The target's chosen site is a surface with few large features to hold. It mixes small residues with polar ones, adds two lysines and one aspartate, and offers only modest greasy ground around two valines. A good binder must therefore do two things at once: bury apolar and aromatic side chains wherever the surface allows, and pair its polar groups precisely everywhere else. The target is a DNA-binding protein from Pseudomonas, and the chain used here may be only one of its domains. Every structure and every effect on binding below comes from a structure prediction model's assessment of the interface; nothing is measured.

Target sequence: MSIQDGFAAALRWIRVTKELTQKDVSGTVAASHVSQLEAGKTSPTVKVAGDLALALGLSPSALLAAAAASDLGATPRAVLMQAIDDLERLGLIDMVPPASAQSTDSPHPTSARAALTRSQVQELKKRGLTQVQVARDLGVPRSTVQRHWR

The binder is a 92-residue helical minibinder. Its first and fourth helices, and the loop after the first, supply the main contacts. The starting design is the first incumbent, meaning the design that each new set of substitutions is built on and compared with.

Starting binder sequence: SSEELPEELFEVLLEVLSDVKKNDPELLEDPETGKRILEGGEQIYKQVAATAIARGMEIEEAKNYLLTKLYEAIYEANIEFQERQRRRRRRQ

This is the structural model for those sequences.
Amino acid sequence: MSIQDGFAAALRWIRVTKELTQKDVSGTVAASHVSQLEAGKTSPTVKVAGDLALALGLSPSALLAAAAASDLGATPRAVLMQAIDDLERLGLIDMVPPASAQSTDSPHPTSARAALTRSQVQELKKRGLTQVQVARDLGVPRSTVQRHWR
Amino acid sequence: SSEELPEELFEVLLEVLSDVKKNDPELLEDPETGKRILEGGEQIYKQVAATAIARGMEIEEAKNYLLTKLYEAIYEANIEFQERQRRRRRRQ
């Protein structure tokens, strides 16, 4: 099973569940295109997937989670929980992504590391450690601990 | 044979155009949109066939690539078509 086949299956599954025809979900995506996508003969672009999600009354993330779930033989809940866990491990779950790929202010690994460091500092602070003890435990400078203390 | 790839890709183009005529006839009936789809489809076919030969693509991979490119072009053409239809309704 491929993600392309998973997308085809998820698209059909949700559309039929909502009692919509292929024409009902067409609009910016032509009905012939919807038919080919559900047949698993072509892959959607991100723009096409987003347009179809909107036509189904869904966020793009919901449609893609269903596609991944079909591909994996899992539930959409399991897929979404994994996605949350993935972003948590990177320290990005609570960060706002840059508005464009070319932004100089984009969240880079340094920003993700800073978010992780803040979480660790706050956890140890809740346990009652001093800034010196936290710096020692985390192996970071005291100035780094002070930056994340509040 | 060595000429099967361009012929099979051309059949894909014809099947796409047939599907559009069957399911989205208004796109081909509109003179501007129809011209864009037919001429753009032919140009995309030629480019994909040349690319597939140059890269030694397997036939099913080449068909999938062509379908993707054709429906990307149809998507853009459909957006323009719907924009023109909205303008026509506002003027009337």

The first design changes aspartate 24 to glutamate and glutamate 72 to arginine. Binder Asp24, in the loop after helix 1, packs on target Ala30 and Ala31 and hydrogen-bonds to Ser32 and to the backbone of Ala31 and Ser32. Binder Glu72, on helix 4, packs on target Thr45. This pair likely disfavors complex formation, by a large predicted margin, and the incumbent stays. The model finds no placement it trusts, so there are no new contacts to read. Glutamate keeps the charge but is longer, which may upset a compact set of hydrogen bonds; the arginine could equally be to blame.

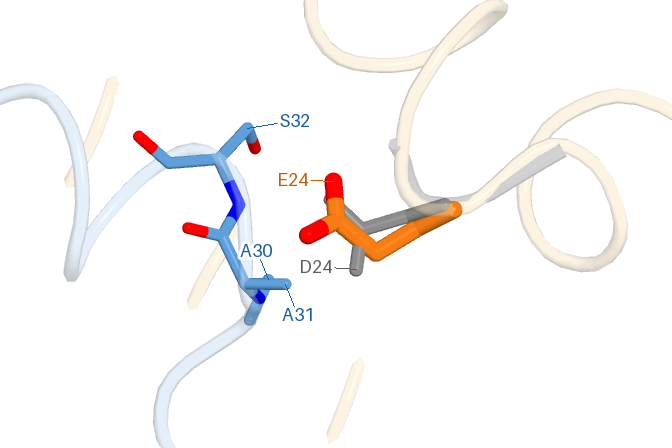
Aspartate 24 to glutamate, laid onto the earlier design's pose, with the old side chain gray, the new one orange and target Ala30, Ala31 and Ser32 blue. The close-ups each come from a single predicted structure, whose polar contacts are dashed; only those that persist from model to model count as bonds in the text.

The next design changes leucine 27 to valine and glutamate 72 to tyrosine. Binder Leu27, on helix 2, only grazes target Ala30, while Glu72 packs on Thr45. Our model estimates that the pair greatly diminishes binding, so the incumbent is kept. The predicted complex is again too uncertain to show what either new residue does. Tyrosine is bulkier than glutamate and uncharged, which may not suit the spot beside Thr45, but the two changes cannot be separated.

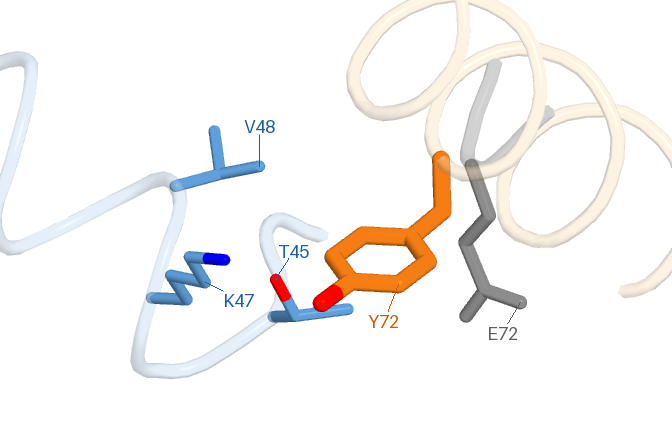
Glutamate 72 to tyrosine, near target Thr45, Lys47 and Val48.

Three substitutions follow: aspartate 19 to leucine, aspartate 24 to leucine and tyrosine 71 to serine. Binder Asp19, on helix 1, hydrogen-bonds to target Gln36; Asp24 holds Ala31 and Ser32; and Tyr71, on helix 4, packs on Ser32, His33 and Gln36. Effect on affinity of the three together: heavily detrimental, as predicted. The incumbent is unchanged, and the binder has no reliable position. Leucine cannot replace aspartate's hydrogen bonds, a plausible part of the loss.

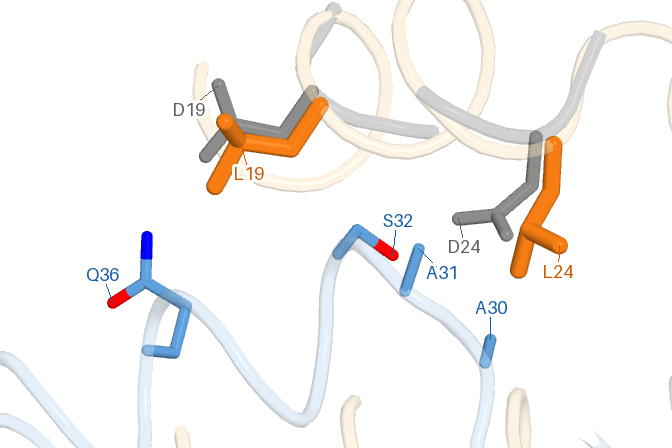
Aspartate 24 to leucine and aspartate 19 to leucine, laid onto the earlier design's pose, near target Ala30, Ala31, Ser32 and Gln36.

Now aspartate 24 becomes tryptophan, and glutamate 76 becomes glutamine. Asp24 has the contacts already described; binder Glu76, on helix 4, has no steady contact with the target. Per the computation, the pair appears to compromise binding severely, and the incumbent remains. No dependable interface is left to inspect. The likelier culprit is tryptophan, which is far larger than aspartate and lacks its charge, though this is inferred from the old contacts alone.

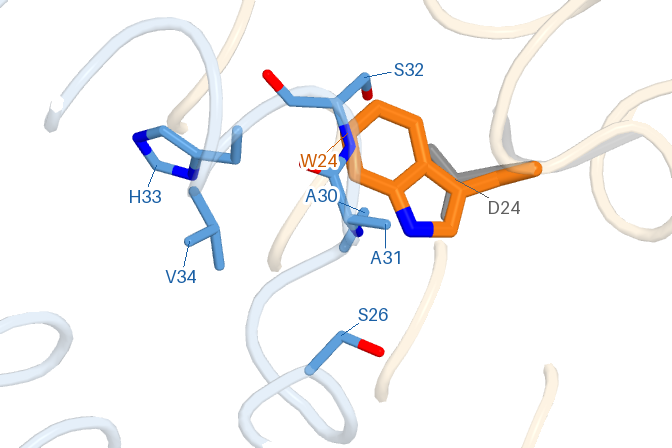
Aspartate 24 to tryptophan, laid onto the earlier design's pose, near target Ser26, Ala30, Ala31, Ser32, His33 and Val34.

The next design changes valine 12 to threonine and asparagine 64 to phenylalanine. Binder Val12, on helix 1, has no steady target contact, and Asn64, on helix 4, makes only a slight one with target Lys41. Once both are in the sequence, predicted affinity will be higher, and this design becomes the incumbent. Phe64 now packs on target Gln4, Lys41, Thr42 and Ser43, while Thr12 still touches nothing steadily. The added aromatic surface is a reasonable explanation, though Val12 was not tested apart from it.

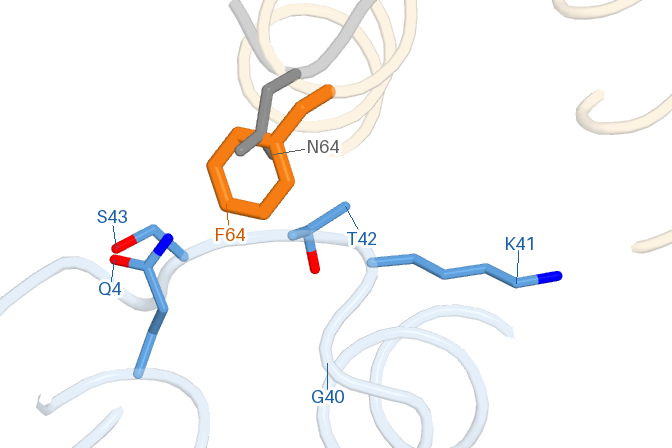
Asparagine 64 to phenylalanine, near target Gln4, Gly40, Lys41, Thr42 and Ser43.

On this new background, threonine 68 becomes phenylalanine, tyrosine 71 becomes histidine and tyrosine 75 becomes serine, all on helix 4. Binder Thr68 hydrogen-bonds to the backbone of target Ser43. Tyr71 packs on Ser32, His33 and Gln36. Tyr75 packs on Thr28, Val29, Lys47, Val48 and Asp51, and also hydrogen-bonds to Asp51. For the triple variant, the predicted binding affinity declines sharply, and the incumbent holds. Its pose is not credible enough to yield contacts. Serine is much too small to replace Tyr75's broad packing, which may account for some of the damage.

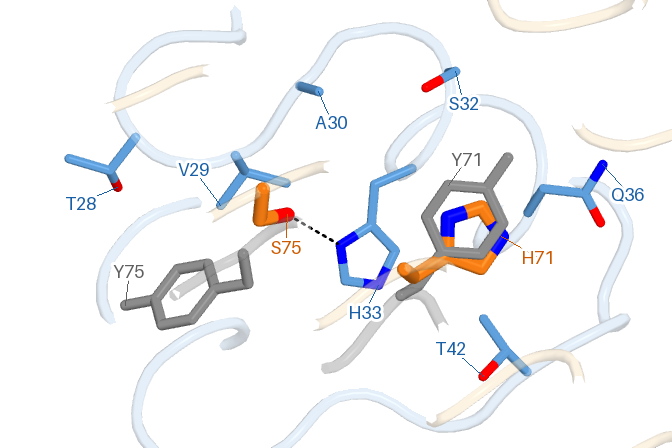
Tyrosine 75 to serine and tyrosine 71 to histidine, near target Thr28, Val29, Ala30, Ser32, His33, Gln36 and Thr42.

Next come aspartate 24 to serine, phenylalanine 64 to leucine and tyrosine 71 to glutamate. The old residues hold, in turn, target Ala31 and Ser32; the Gln4 and Lys41 to Ser43 patch; and Ser32, His33 and Gln36. Together these substitutions likely disfavor complex formation, again by a wide predicted margin, so the incumbent stands. The new side chains cannot be placed with confidence. Two aromatic rings and one negative charge leave their positions at once, and the result cannot be divided among them.

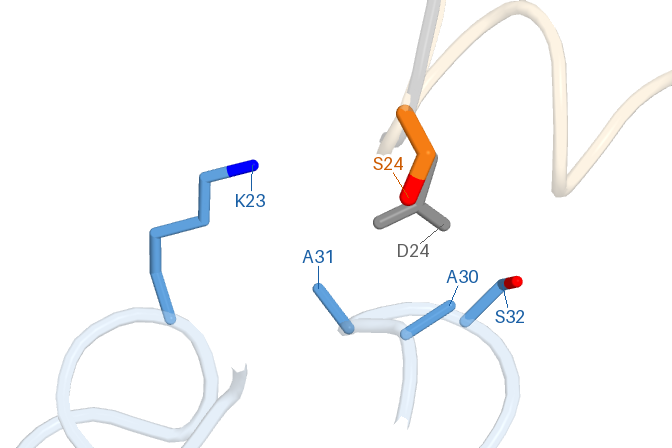
Aspartate 24 to serine, laid onto the earlier design's pose, near target Lys23, Ala30, Ala31 and Ser32.

The next design changes leucine 67 to aspartate, threonine 68 to glutamine and glutamate 72 to histidine. Binder Leu67, on helix 4, packs on target Lys41 and Thr42; Thr68 hydrogen-bonds to the Ser43 backbone; Glu72 packs on Thr45. Our model estimates that the trio greatly diminishes binding, and the incumbent is retained. The interface cannot be resolved reliably. Aspartate might be expected to attract Lys41, but it gives up leucine's apolar surface, and that may cost more.

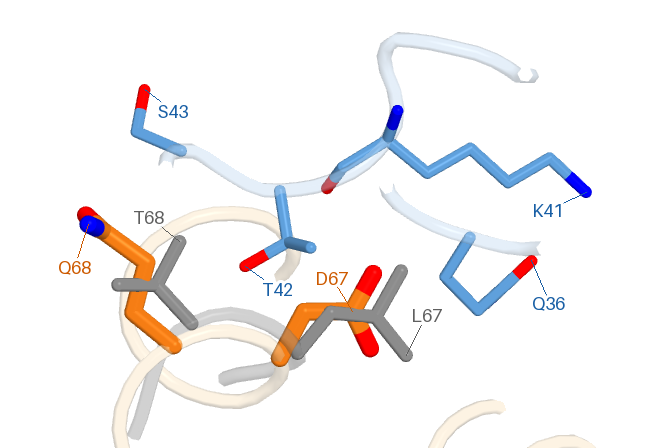
Leucine 67 to aspartate and threonine 68 to glutamine, near target Gln36, Lys41, Thr42 and Ser43.

Here leucine 67 becomes arginine and tyrosine 75 becomes glutamate. Leu67 covers target Lys41 and Thr42, and Tyr75 covers the patch from Thr28 to Asp51. Effect on affinity of the pair: strongly detrimental, by prediction, leaving the incumbent in place. No trustworthy new contacts emerge. Charge offers a simple reading, since arginine would sit near Lys41 and glutamate near Asp51, like beside like.

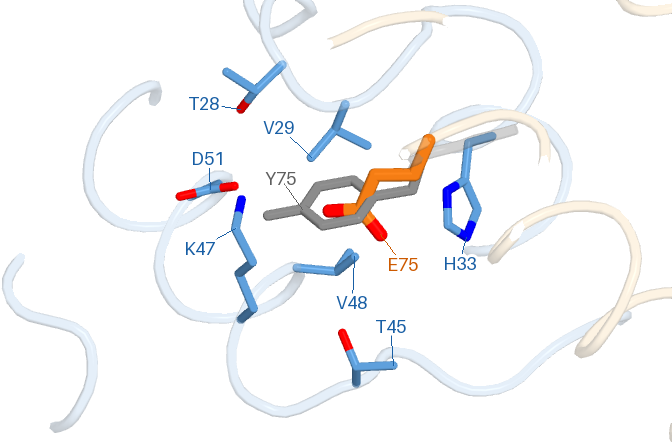
Tyrosine 75 to glutamate, near target Thr28, Val29, His33, Thr45, Lys47, Val48 and Asp51.

Phenylalanine 64 to tryptophan is paired with glutamate 72 to aspartate. Phe64 packs on target Gln4, Lys41, Thr42 and Ser43, and Glu72 on Thr45. Per the computation, the pair appears to compromise binding, plainly but not drastically, and the incumbent stays. This time the contacts are visible: Trp64 only brushes Gln4 and Ser43, and Asp72 only grazes Thr45. Tryptophan may be too large for this patch and aspartate too short for its own, but their shares are unknown.

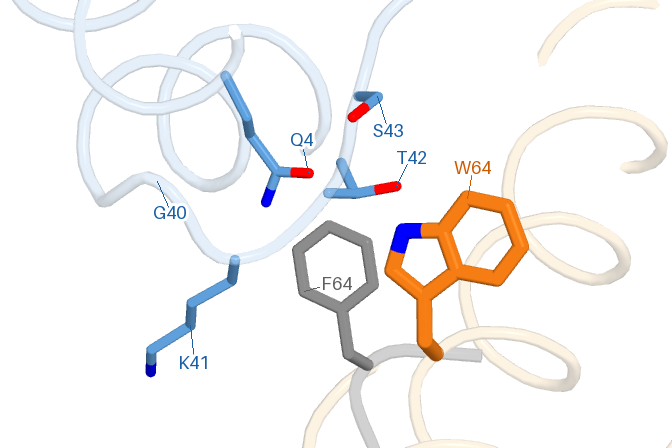
Phenylalanine 64 to tryptophan, near target Gln4, Gly40, Lys41, Thr42 and Ser43.

The next three are leucine 67 to glycine, isoleucine 74 to leucine and tyrosine 75 to lysine. Leu67 packs on target Lys41 and Thr42, binder Ile74 on helix 4 lightly meets Ala30, and Tyr75 spans Thr28 to Asp51. Once all three are in the sequence, predicted affinity will be much lower; the incumbent is not replaced. The model commits to no binding pose. Lysine could in principle pair with Asp51, but it lacks tyrosine's ring, and glycine has no side chain to pack.

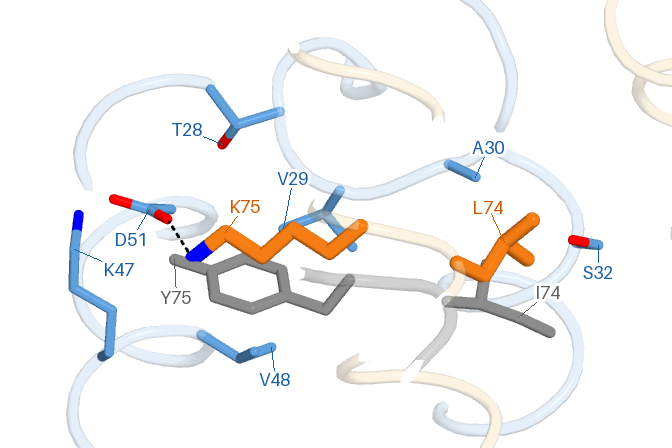
Tyrosine 75 to lysine and isoleucine 74 to leucine, near target Thr28, Val29, Ala30, Ser32, Lys47, Val48 and Asp51.

Aspartate 19 to leucine, leucine 27 to valine and tyrosine 71 to threonine come next. Asp19 hydrogen-bonds to target Gln36, Leu27 just reaches Ala30, and Tyr71 packs on Ser32, His33 and Gln36. For this variant, the predicted binding affinity falls steeply, and the incumbent carries on. What the replacements touch is unclear. Threonine keeps a hydroxyl but not the ring, so the lost aromatic surface is a fair suspect.

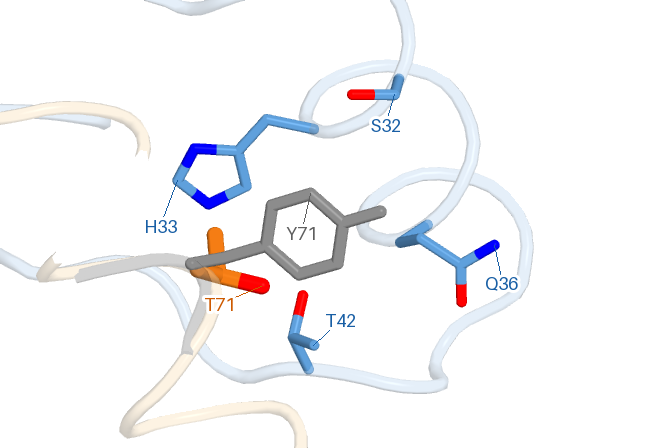
Tyrosine 71 to threonine, laid onto the earlier design's pose, near target Ser32, His33, Gln36 and Thr42.

Now valine 20 becomes serine, aspartate 24 becomes tyrosine and tyrosine 75 becomes methionine. Binder Val20, on helix 1, makes slight contact with target Ser32; Asp24 and Tyr75 keep their familiar partners. The combination likely disfavors complex formation, with a large predicted loss, and the incumbent is untouched. The modelled arrangement is too doubtful to interpret. Methionine is apolar and sizeable but has neither a ring nor a hydroxyl, which may be why it does not stand in for tyrosine.

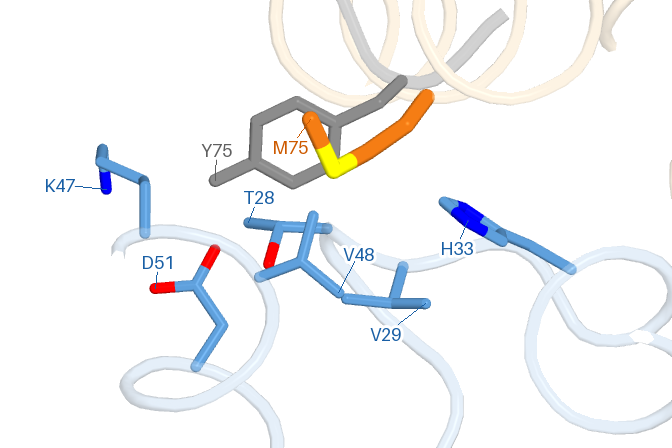
Tyrosine 75 to methionine, laid onto the earlier design's pose, near target Thr28, Val29, His33, Lys47, Val48 and Asp51.

Aspartate 19 to phenylalanine, leucine 67 to valine and asparagine 78 to alanine are tried together. Asp19 hydrogen-bonds to target Gln36, Leu67 packs on Lys41 and Thr42, and binder Asn78, on helix 4, hydrogen-bonds to the backbone of Gly27 and Thr28. Our model estimates that the set greatly diminishes binding, so the incumbent persists. It offers no firm contacts in return. Neither phenylalanine nor alanine has a polar side chain to restore the lost hydrogen bonds.

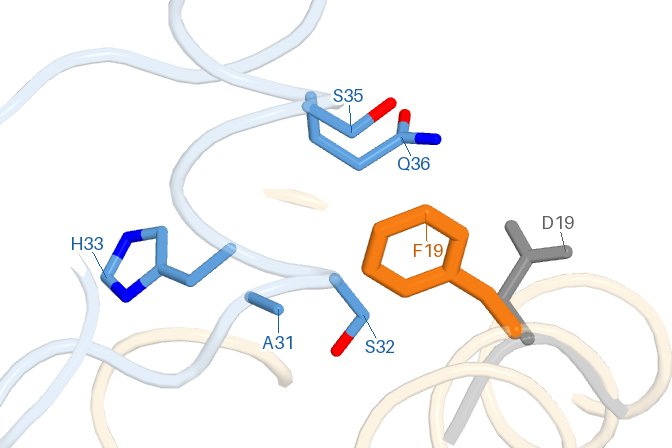
Aspartate 19 to phenylalanine, laid onto the earlier design's pose, near target Ala31, Ser32, His33, Ser35 and Gln36.

The next design changes leucine 38 to isoleucine, leucine 67 to methionine and tyrosine 71 to phenylalanine. Binder Leu38, on helix 3, has no steady target contact; Leu67 packs on Lys41 and Thr42, and Tyr71 on Ser32, His33 and Gln36. Effect on affinity of the three together: beneficial, by prediction, and the design becomes the incumbent. Met67 adds Gln36 to leucine's contacts, and Phe71 keeps all of tyrosine's. Elsewhere, Asp24 gains a salt bridge with target Lys23, while Glu72 loses its packing on Thr45. Position 71 seems to need the ring more than the hydroxyl.

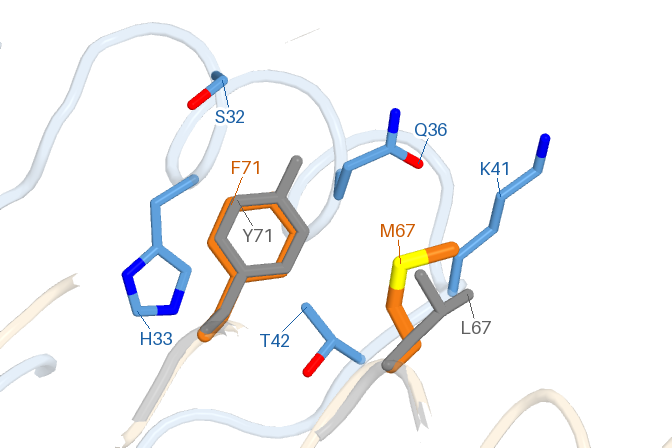
Tyrosine 71 to phenylalanine and leucine 67 to methionine, near target Ser32, His33, Gln36, Lys41 and Thr42.

Phenylalanine 64 to asparagine, which restores the original residue, joins phenylalanine 71 to isoleucine. Phe64 packs on target Gln4, Lys41, Thr42 and Ser43, and Phe71 on Ser32, His33 and Gln36. Per the computation, the pair appears to compromise binding badly, and the incumbent remains. No settled complex is predicted. Both substitutions remove an aromatic ring, and isoleucine, though apolar, may not cover the same surface.

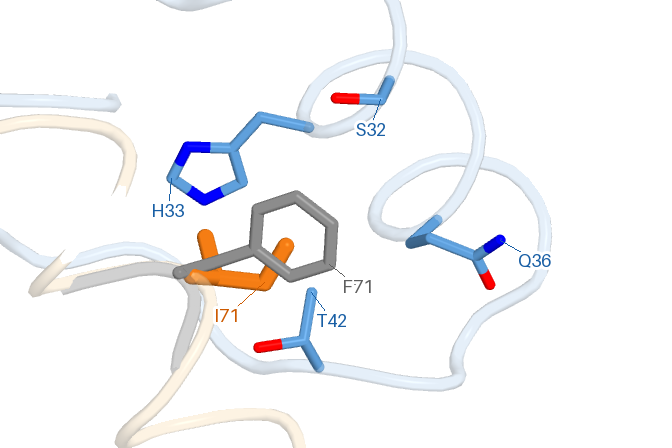
Phenylalanine 71 to isoleucine, laid onto the earlier design's pose, near target Ser32, His33, Gln36 and Thr42.

Glutamate 26 to tyrosine, lysine 35 to arginine and alanine 50 to proline follow. Binder Glu26, on helix 2, forms a salt bridge with target Lys23; Lys35 and Ala50, on helix 3, have no steady target contact. Once these are in the sequence, predicted affinity will be higher, and the design takes over as incumbent. Yet none of the three new residues touches the target steadily. Glu72 regains Thr45, while Asp24 loses its salt bridge with Lys23. These contacts do not clearly explain the gain.

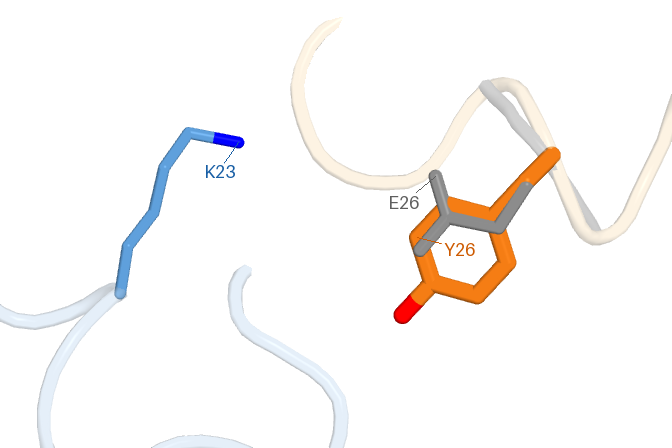
Glutamate 26 to tyrosine, near target Lys23.

Glutamate 15 to histidine, leucine 27 to valine and asparagine 78 to glutamine are then combined. Binder Glu15, on helix 1, forms a salt bridge with target Lys41; Leu27 skims Ala30; Asn78 hydrogen-bonds to the Gly27 and Thr28 backbone. For this variant, the predicted binding affinity drops severely, and the incumbent stays. Its new contacts cannot be trusted. Glutamine keeps asparagine's amide on a longer chain, so length may matter at 78, but losing Glu15's charge is an equally fair suspect.

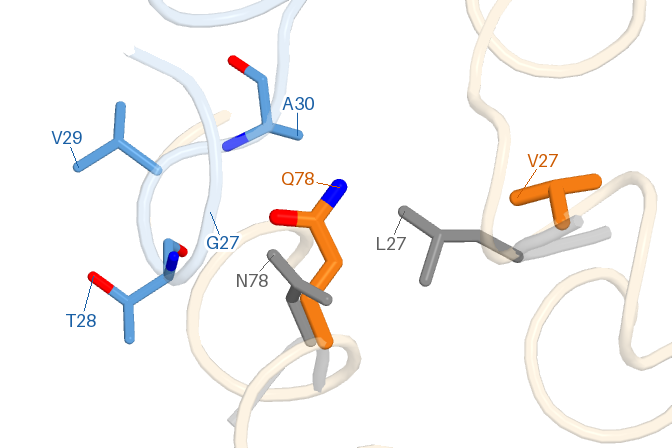
Asparagine 78 to glutamine and leucine 27 to valine, laid onto the earlier design's pose, near target Gly27, Thr28, Val29 and Ala30.

The overall best is therefore the design that introduced Tyr26, Arg35 and Pro50, built on the earlier gains. It is predicted to bind far better than the start.

Best binder sequence: SSEELPEELFETLLEVLSDVKKNDPYLLEDPETGRRIIEGGEQIYKQVAPTAIARGMEIEEAKFYLMTKLFEAIYEANIEFQERQRRRRRRQ

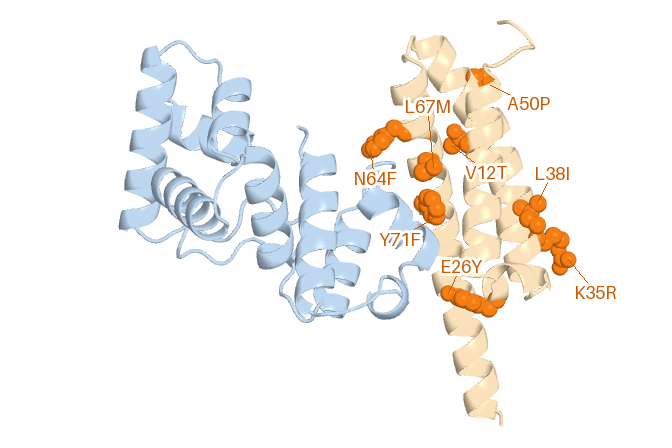
The whole complex, target pale blue and binder pale orange, with side chains that differ from the start shown as orange spheres.

What does this target want from a binder? The predictions favor a helix lined with apolar and aromatic side chains, flanked by exact polar contacts. At 64, phenylalanine is favored against Gln4 and Lys41 to Ser43; asparagine, leucine and tryptophan all sit in weaker designs. At 67, a long apolar side chain suits Lys41 and Thr42, with methionine in the best design; avoid charge, glycine and probably valine. At 71, keep an aromatic ring over Ser32, His33 and Gln36: phenylalanine serves, whereas histidine, despite its ring, appears only in a failed combination. At 75, keep tyrosine, which joins broad packing to hydrogen bonds with Lys47 and Asp51.

Around that core, the predictions favor aspartate at 24 for Ala31 and Ser32, aspartate at 19 for Gln36, threonine at 68 for Thr42 and Ser43, and asparagine at 78 for the Gly27 and Thr28 backbone. Every replacement tried at these four positions belongs to a much weaker design. Glutamate at 15 and 72 also looks worth keeping, though one improved design did without the contact at 72. Because substitutions always arrived in groups, these are preferences to test one at a time, not settled rules.